# Single-residue swaps in an antibody Fv against a putative bacteriophage-related protein

The target is a putative bacteriophage-related protein from an unclassified Thiomonas.

Target sequence: MQHQTAHTDPRALLRKSQIIGGAGQQPLLPIKNTTFYALIQAGKFPAPKKIGRSSFWPAAEVFAAIEKLTAEG

Starting Fv, numbered sequentially along each chain: VH: QVQLQQPGAELVRPGASVKLSCKASGYTLLAVNFNWFKQRPDQGLEWIGRIFLLTGRTHYNQKFKDKAILTVDRSSSTAYMQLSSLTSEDSAVYYCTRSGFDVDRKELSEYWGQGTSVTVSS VL: DVVMTQTPLSLPVSLGDQASISCRSSQTLVNSDGDNSLHWYLQKPGQSPKLLIYKASNRASGVPDRFSGSGSGTDFTLKISRVEAEDLGVYFCSQNLNNSVTFGGGTKLEIK

All structures and outcomes here come from computational prediction, and none has been measured in an experiment.

## 1. VH N33I

VH N33, in CDR-H1, hydrogen-bonds to target T70 and the backbone of target E67, and rests against target A71. The swap to isoleucine is predicted to destabilize the complex, so the starting design remains the current lead.

VH I33 only packs against target T70. The pose shifts, bringing VH K106 and E107 to target T70, while VH H59 loses its hydrogen bond to target E67. The position probably needs a side chain that can hydrogen-bond to the end of this target helix.

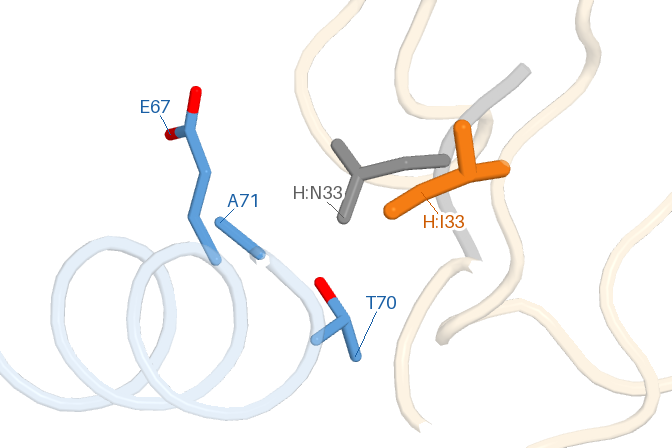
VH N33I beside target E67, T70 and A71, with the old side chain in gray, the new one in orange and target residues in blue. Throughout, dashed lines are the polar contacts of just the one model drawn; a bond that most other predictions lack is treated as absent in the text.

## 2. VH F52V

This variant places valine at VH F52 in CDR-H2, where the ring lies against target I66 and E67. It is a far poorer predicted binder and is not kept.

No reliable pose emerges, so the contacts of the valine cannot be described. A plausible explanation is that a short, branched side chain cannot cover the helix surface reached by the ring.

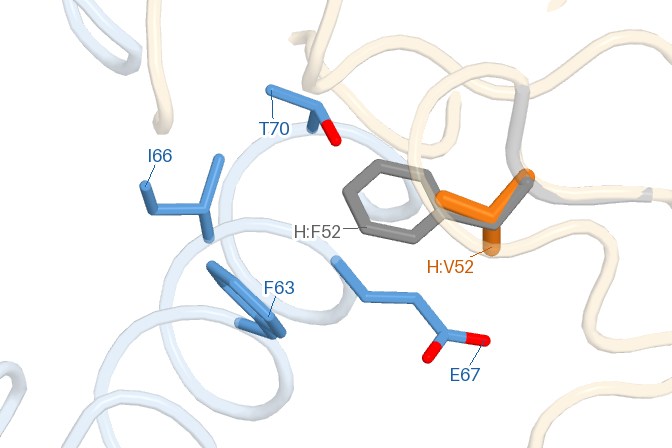
VH F52V, laid onto the earlier design's pose, with target F63, I66, E67 and T70.

## 3. VH L29F

VH L29, in CDR-H1, sits against target P30. Phenylalanine here is predicted to stabilize the complex, and the variant becomes the current lead.

VH F29 retains the proline contact. In CDR-H3, VH F101 gains packing and a backbone-to-backbone hydrogen bond with target T70, and VH D104 reaches target I31. VH N33 loses its hydrogen bond to target T70, and both it and VH R50 stop packing against target A71. Aromatic rings pair well with proline, although the benefit may also arise from the rearranged CDR-H3 contacts.

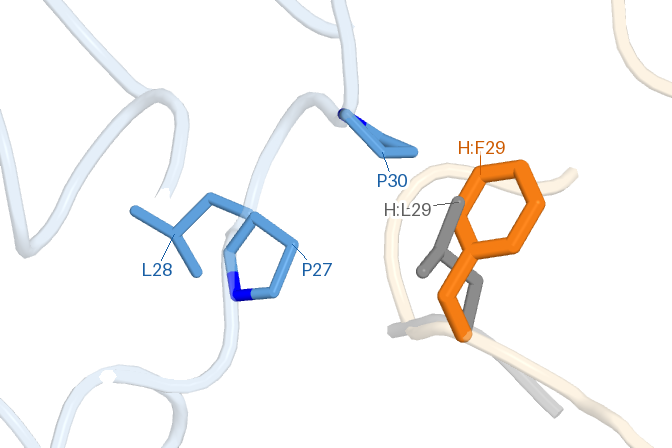
VH L29F with target P27, L28 and P30.

## 4. VH E110M

Methionine replaces VH E110, a CDR-H3 residue with no consistent target contact. The result is a better predicted binder, and the current lead now carries VH L29F + E110M.

VH M110 only grazes target E72, but contacts form elsewhere: VH S99 packs against target E72, VL H39 hydrogen-bonds to that residue's backbone, and VL S37 meets target G73. Removing a negative charge may let the target's acidic C-terminal end settle between VH and VL.

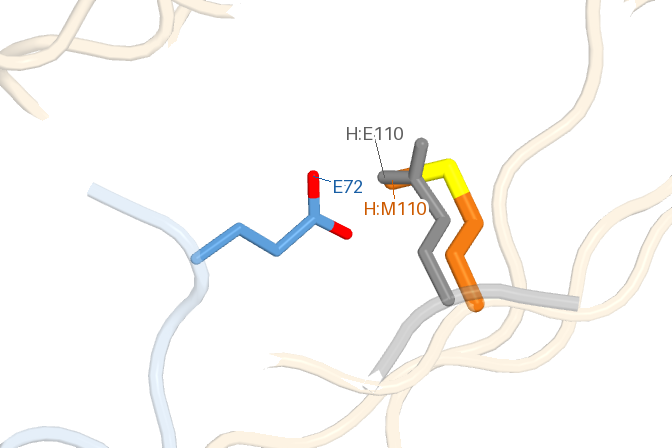
VH E110M with target E72.

## 5. VH V103I

In the current lead, VH V103 of CDR-H3 contacts target I31 and L69. Extending it to isoleucine leaves predicted binding about the same, and valine is retained.

VH I103 keeps those partners and also reaches target L29 and L39. This hydrophobic patch appears to have room for a larger side chain, though the extra packing brings no clear advantage.

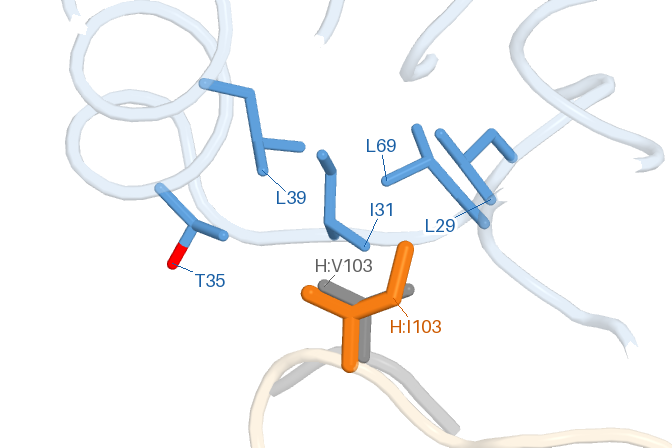
VH V103I with target L29, I31, T35, L39 and L69.

## 6. VL N99S

VL N99, in CDR-L3, makes no lasting contact with the target. The serine variant is a comparable predicted binder and is not carried forward.

Serine likewise stays clear of the target, which probably explains the tolerance. Elsewhere, VH R57 gains packing against target E67, without evident benefit.

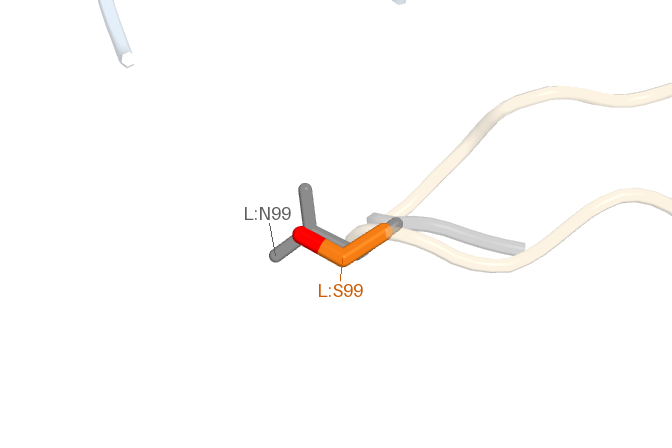
VL N99S, with no target residue near enough to be drawn.

## 7. VL S37I

This swap puts isoleucine at VL S37, a CDR-L1 residue lying against target G73. The predicted stability of the complex hardly changes, and the current lead stands.

VL I37 packs against target E72 instead. That glutamate loses its hydrogen bonds to VH N35 and S99, along with its packing against the serine. The new contact may offset these losses, or the lost bonds may contribute little.

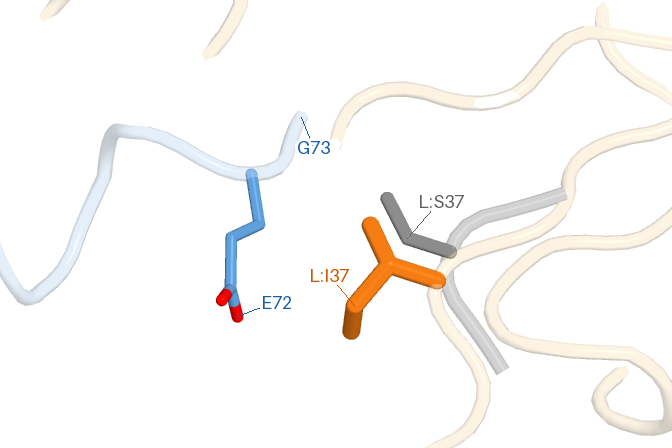
VL S37I with target E72 and G73.

## 8. VL N96Q

VL N96, in CDR-L3, brushes target E72 and G73. Lengthening it to glutamine gives a poorer predicted binder, which is set aside.

VL Q96 packs against target E72, and VL H39 gains packing and a hydrogen bond there, while VH N35 and S99 lose their hold on it. The longer amide may crowd the glutamate into a less favorable position. The lost VH contacts alone do not explain the result, because VL S37I loses them without a penalty.

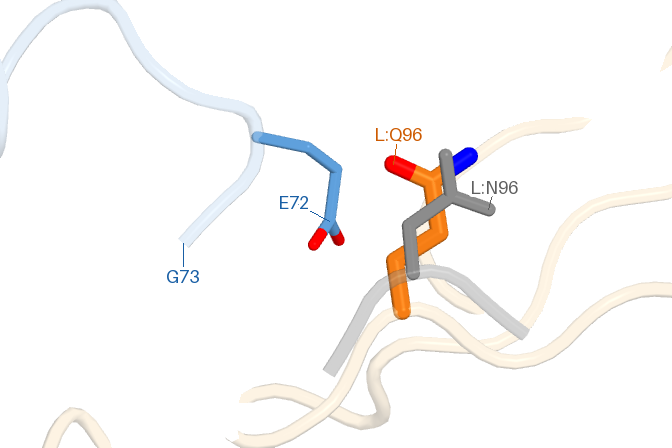
VL N96Q with target E72 and G73.

## 9. VH R57S

VH R57, in CDR-H2, forms a salt bridge with target E67. Serine in its place is predicted to destabilize the complex, so arginine stays.

VH S57 still hydrogen-bonds to target E67, but cannot complement its charge. VH N35 and S99 disengage from target E72, and new contacts with target L39, A71 and G73 do not compensate. Loss of the charge pair is the likeliest cause.

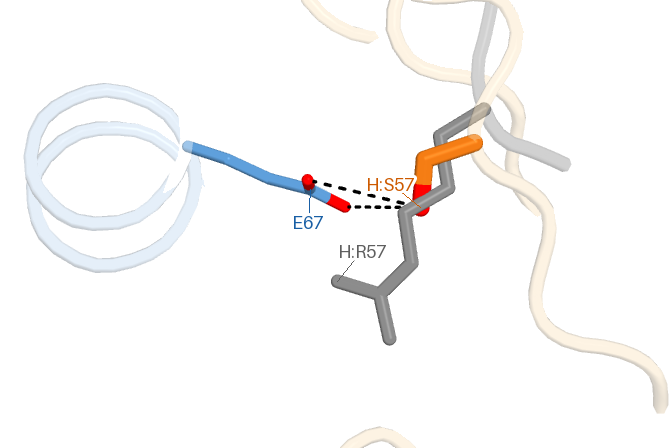
VH R57S with target E67.

## 10. VH V103D

Aspartate replaces VH V103, the CDR-H3 residue resting on target I31 and L69. This variant is a poorer predicted binder than the current lead and is dropped.

In a shifted pose, VH D103 contacts target I31, K32 and T35, hydrogen-bonding to the threonine and the lysine's backbone, but no longer packs against target L69. VH N33 regains hydrogen bonding to target T70, while VH N35 and S99 lose theirs to target E72. Since isoleucine is tolerated, the likely problem is a charge beside a hydrophobic patch, at a cost the new polar contacts do not repay.

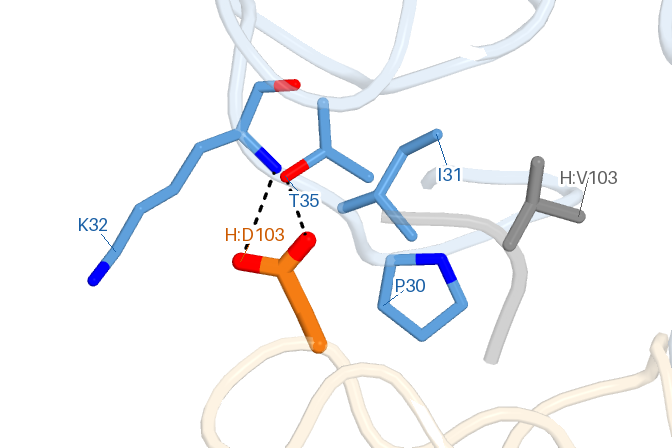
VH V103D, with the old binder laid onto the new pose, beside target P30, I31, K32 and T35.

## 11. VH T28V

VH T28, in CDR-H1, has no persistent partner on the target. Valine has no appreciable effect on predicted binding, and threonine is kept.

The new side chain does not engage the target either. Exchanging a hydroxyl for a methyl group probably matters little outside the contact surface.

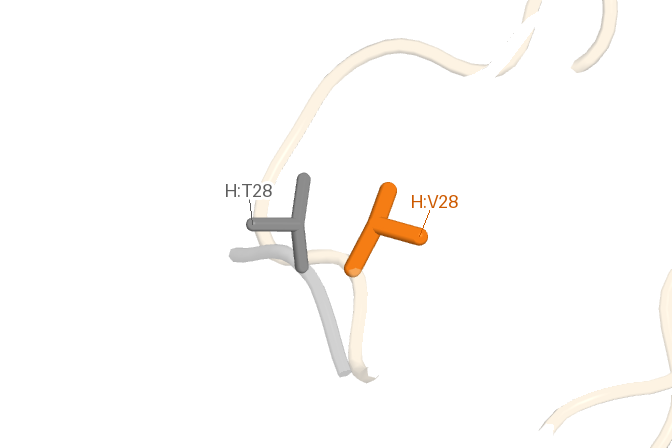
VH T28V, with no target residue close enough to show.

## 12. VH N33H

In the current lead, VH N33 of CDR-H1 makes only glancing contact with target T70, A71 and E72. The swap to histidine is predicted to stabilize the complex, making VH L29F + N33H + E110M the current lead.

VH H33 packs against target E67, T70 and A71, and hydrogen-bonds to the threonine and the glutamate's backbone. VH V103 gives up its contact with target I31. Histidine appears to restore the polar contacts that asparagine makes in the starting design while adding a ring for packing. Isoleucine, tested on the starting design, can supply only packing.

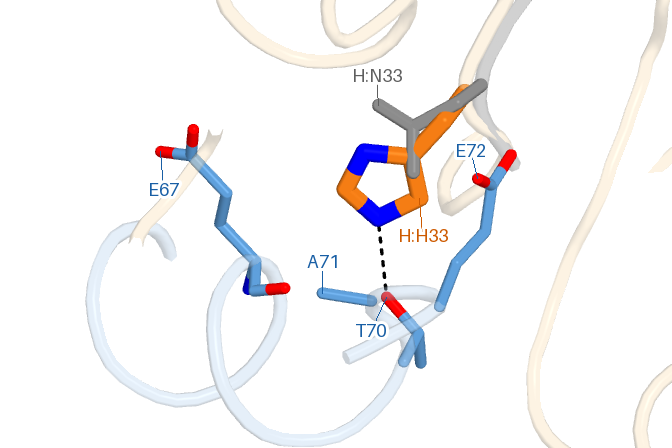
VH N33H with target E67, T70, A71 and E72.

## 13. VL S32F

VL S32, in CDR-L1, lightly touches target K68. With phenylalanine here, the variant is neither a better nor a poorer predicted binder, and it is not adopted.

The ring finds no regular partner on the target. This position seems too peripheral for added hydrophobic bulk to help.

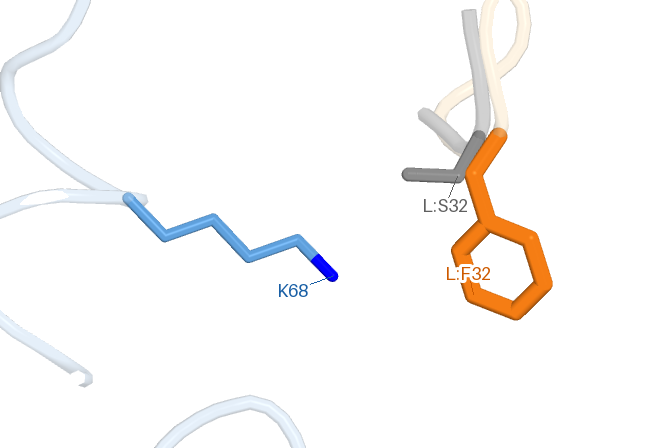
VL S32F with target K68.

## 14. VH G100Y

Tyrosine replaces VH G100, a CDR-H3 residue just within reach of target T70. Predicted stability is essentially unchanged, so the current lead keeps glycine.

VH Y100 packs against target T70, suggesting that there is space for a ring. The contacts do not reveal why the added packing brings no gain.

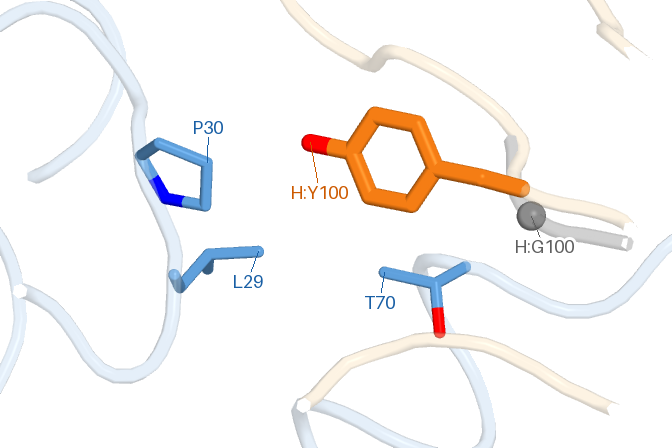
VH G100Y with target L29, P30 and T70.

## 15. VL N96S

VL N96 of CDR-L3 hydrogen-bonds to target E72 in the current lead. Shortening it to serine yields a similar predicted binder, and asparagine remains.

VL S96 bonds to the backbone of target E72. VL H39 loses its own bond to that backbone, and VL S37 parts from target G73. Together with VL N96Q, tested on an earlier lead, this suggests that the site accepts a short polar side chain more readily than a longer one.

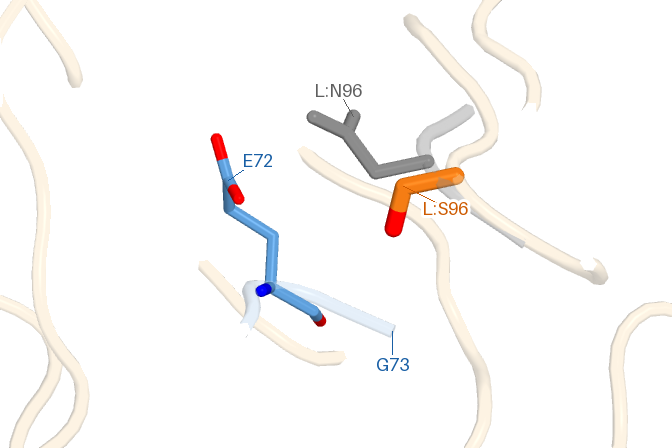
VL N96S with target E72 and G73.

## 16. VH S99G

VH S99, in CDR-H3, donates a hydrogen bond to target E72. The swap to glycine is predicted to be roughly neutral and is not retained.

VH G99 keeps only marginal contact with target E72, and the backbone partner of VH H33 switches from target E67 to T70. The serine hydroxyl appears dispensable, perhaps because other binder residues still hold the glutamate.

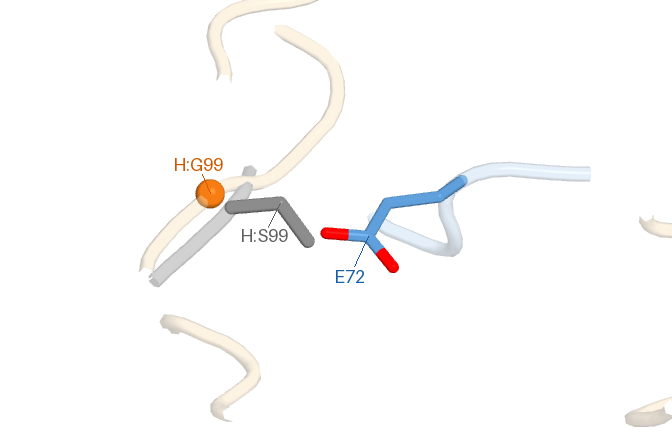
VH S99G with target E72.

## 17. VH S99P

The same VH S99, hydrogen-bonded to target E72, is changed to proline. The prediction is a destabilized complex, and the current lead is unchanged.

VH P99 has no sustained target contact. Further along the loop, VH F101 loses its packing and backbone hydrogen bond with target T70, and VH V103 trades target L69 for I31. Because glycine is tolerated, the missing hydroxyl is unlikely to be responsible. More probably, proline constrains the backbone and disturbs how CDR-H3 meets the target.

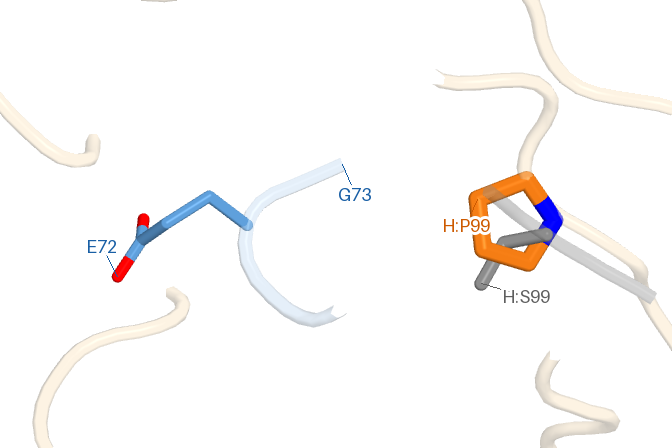
VH S99P with target E72 and G73.

## 18. VL H39Y

VL H39, in CDR-L1, hydrogen-bonds to the backbone of target E72. Tyrosine leaves predicted binding about level with the current lead, so histidine is kept.

VL Y39 preserves the backbone bond, which may explain the tolerance. The hydrogen bonds from VH N35 to target E72 and from VH H59 to target E67 disappear, as does the contact of VL S37 with target G73, with no clear net cost.

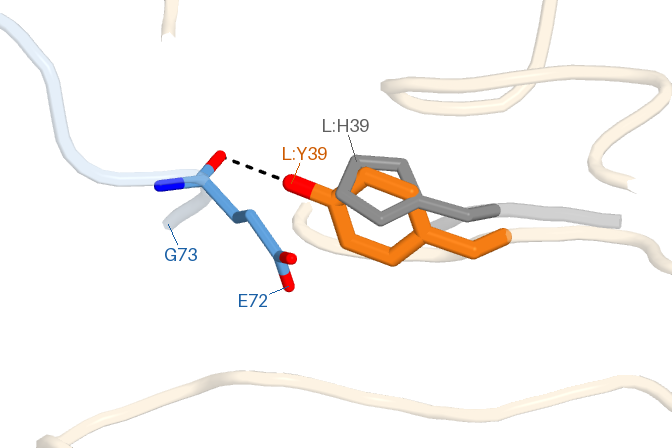
VL H39Y with target E72 and G73.

## Final design

The best design overall carries VH L29F + N33H + E110M with an unchanged VL. It is a far better predicted binder than the starting Fv, and its interface is modelled with confidence.

Final sequences: VH: QVQLQQPGAELVRPGASVKLSCKASGYTFLAVHFNWFKQRPDQGLEWIGRIFLLTGRTHYNQKFKDKAILTVDRSSSTAYMQLSSLTSEDSAVYYCTRSGFDVDRKELSMYWGQGTSVTVSS VL: DVVMTQTPLSLPVSLGDQASISCRSSQTLVNSDGDNSLHWYLQKPGQSPKLLIYKASNRASGVPDRFSGSGSGTDFTLKISRVEAEDLGVYFCSQNLNNSVTFGGGTKLEIK

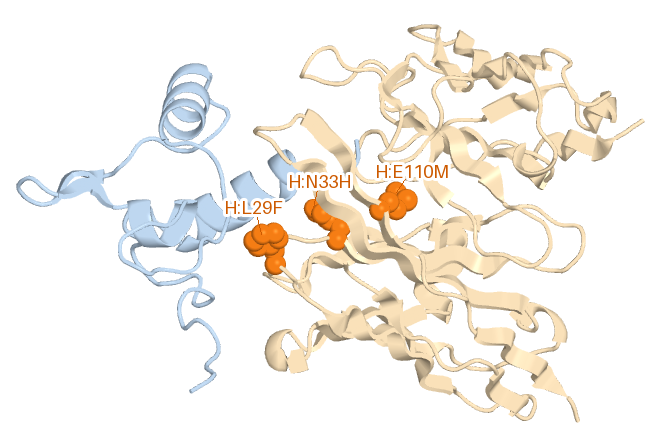
The whole final complex, with the target in pale blue, the binder in pale orange and the side chains that differ from the start as orange spheres.

## What the predictions favor against this target

The modelled interface rests mainly on VH. Along the target helix bearing F63, I66, E67 and T70, the predictions favor a large ring at VH 52, a positive charge at VH 57, and a side chain at VH 33 that both packs and hydrogen-bonds, such as histidine. Against target P30, phenylalanine is preferred to leucine at VH 29. CDR-H3 contributes a backbone hydrogen bond from VH F101 to target T70, and valine or isoleucine suits VH 103 beside target L69.

At target E72 and G73, the predictions favor uncharged methionine over glutamate at VH 110 and a short polar residue at VL 96. Histidine or tyrosine serves at VL 39, and individual hydrogen bonds in this region appear replaceable.

Swaps to avoid are valine at VH 52, which has the largest predicted cost, isoleucine at VH 33, loss of the charge at VH 57, aspartate at VH 103, proline at VH 99 and glutamine at VL 96. Extra bulk at VH 100, VL 32 or VL 37 is tolerated but offers no predicted gain.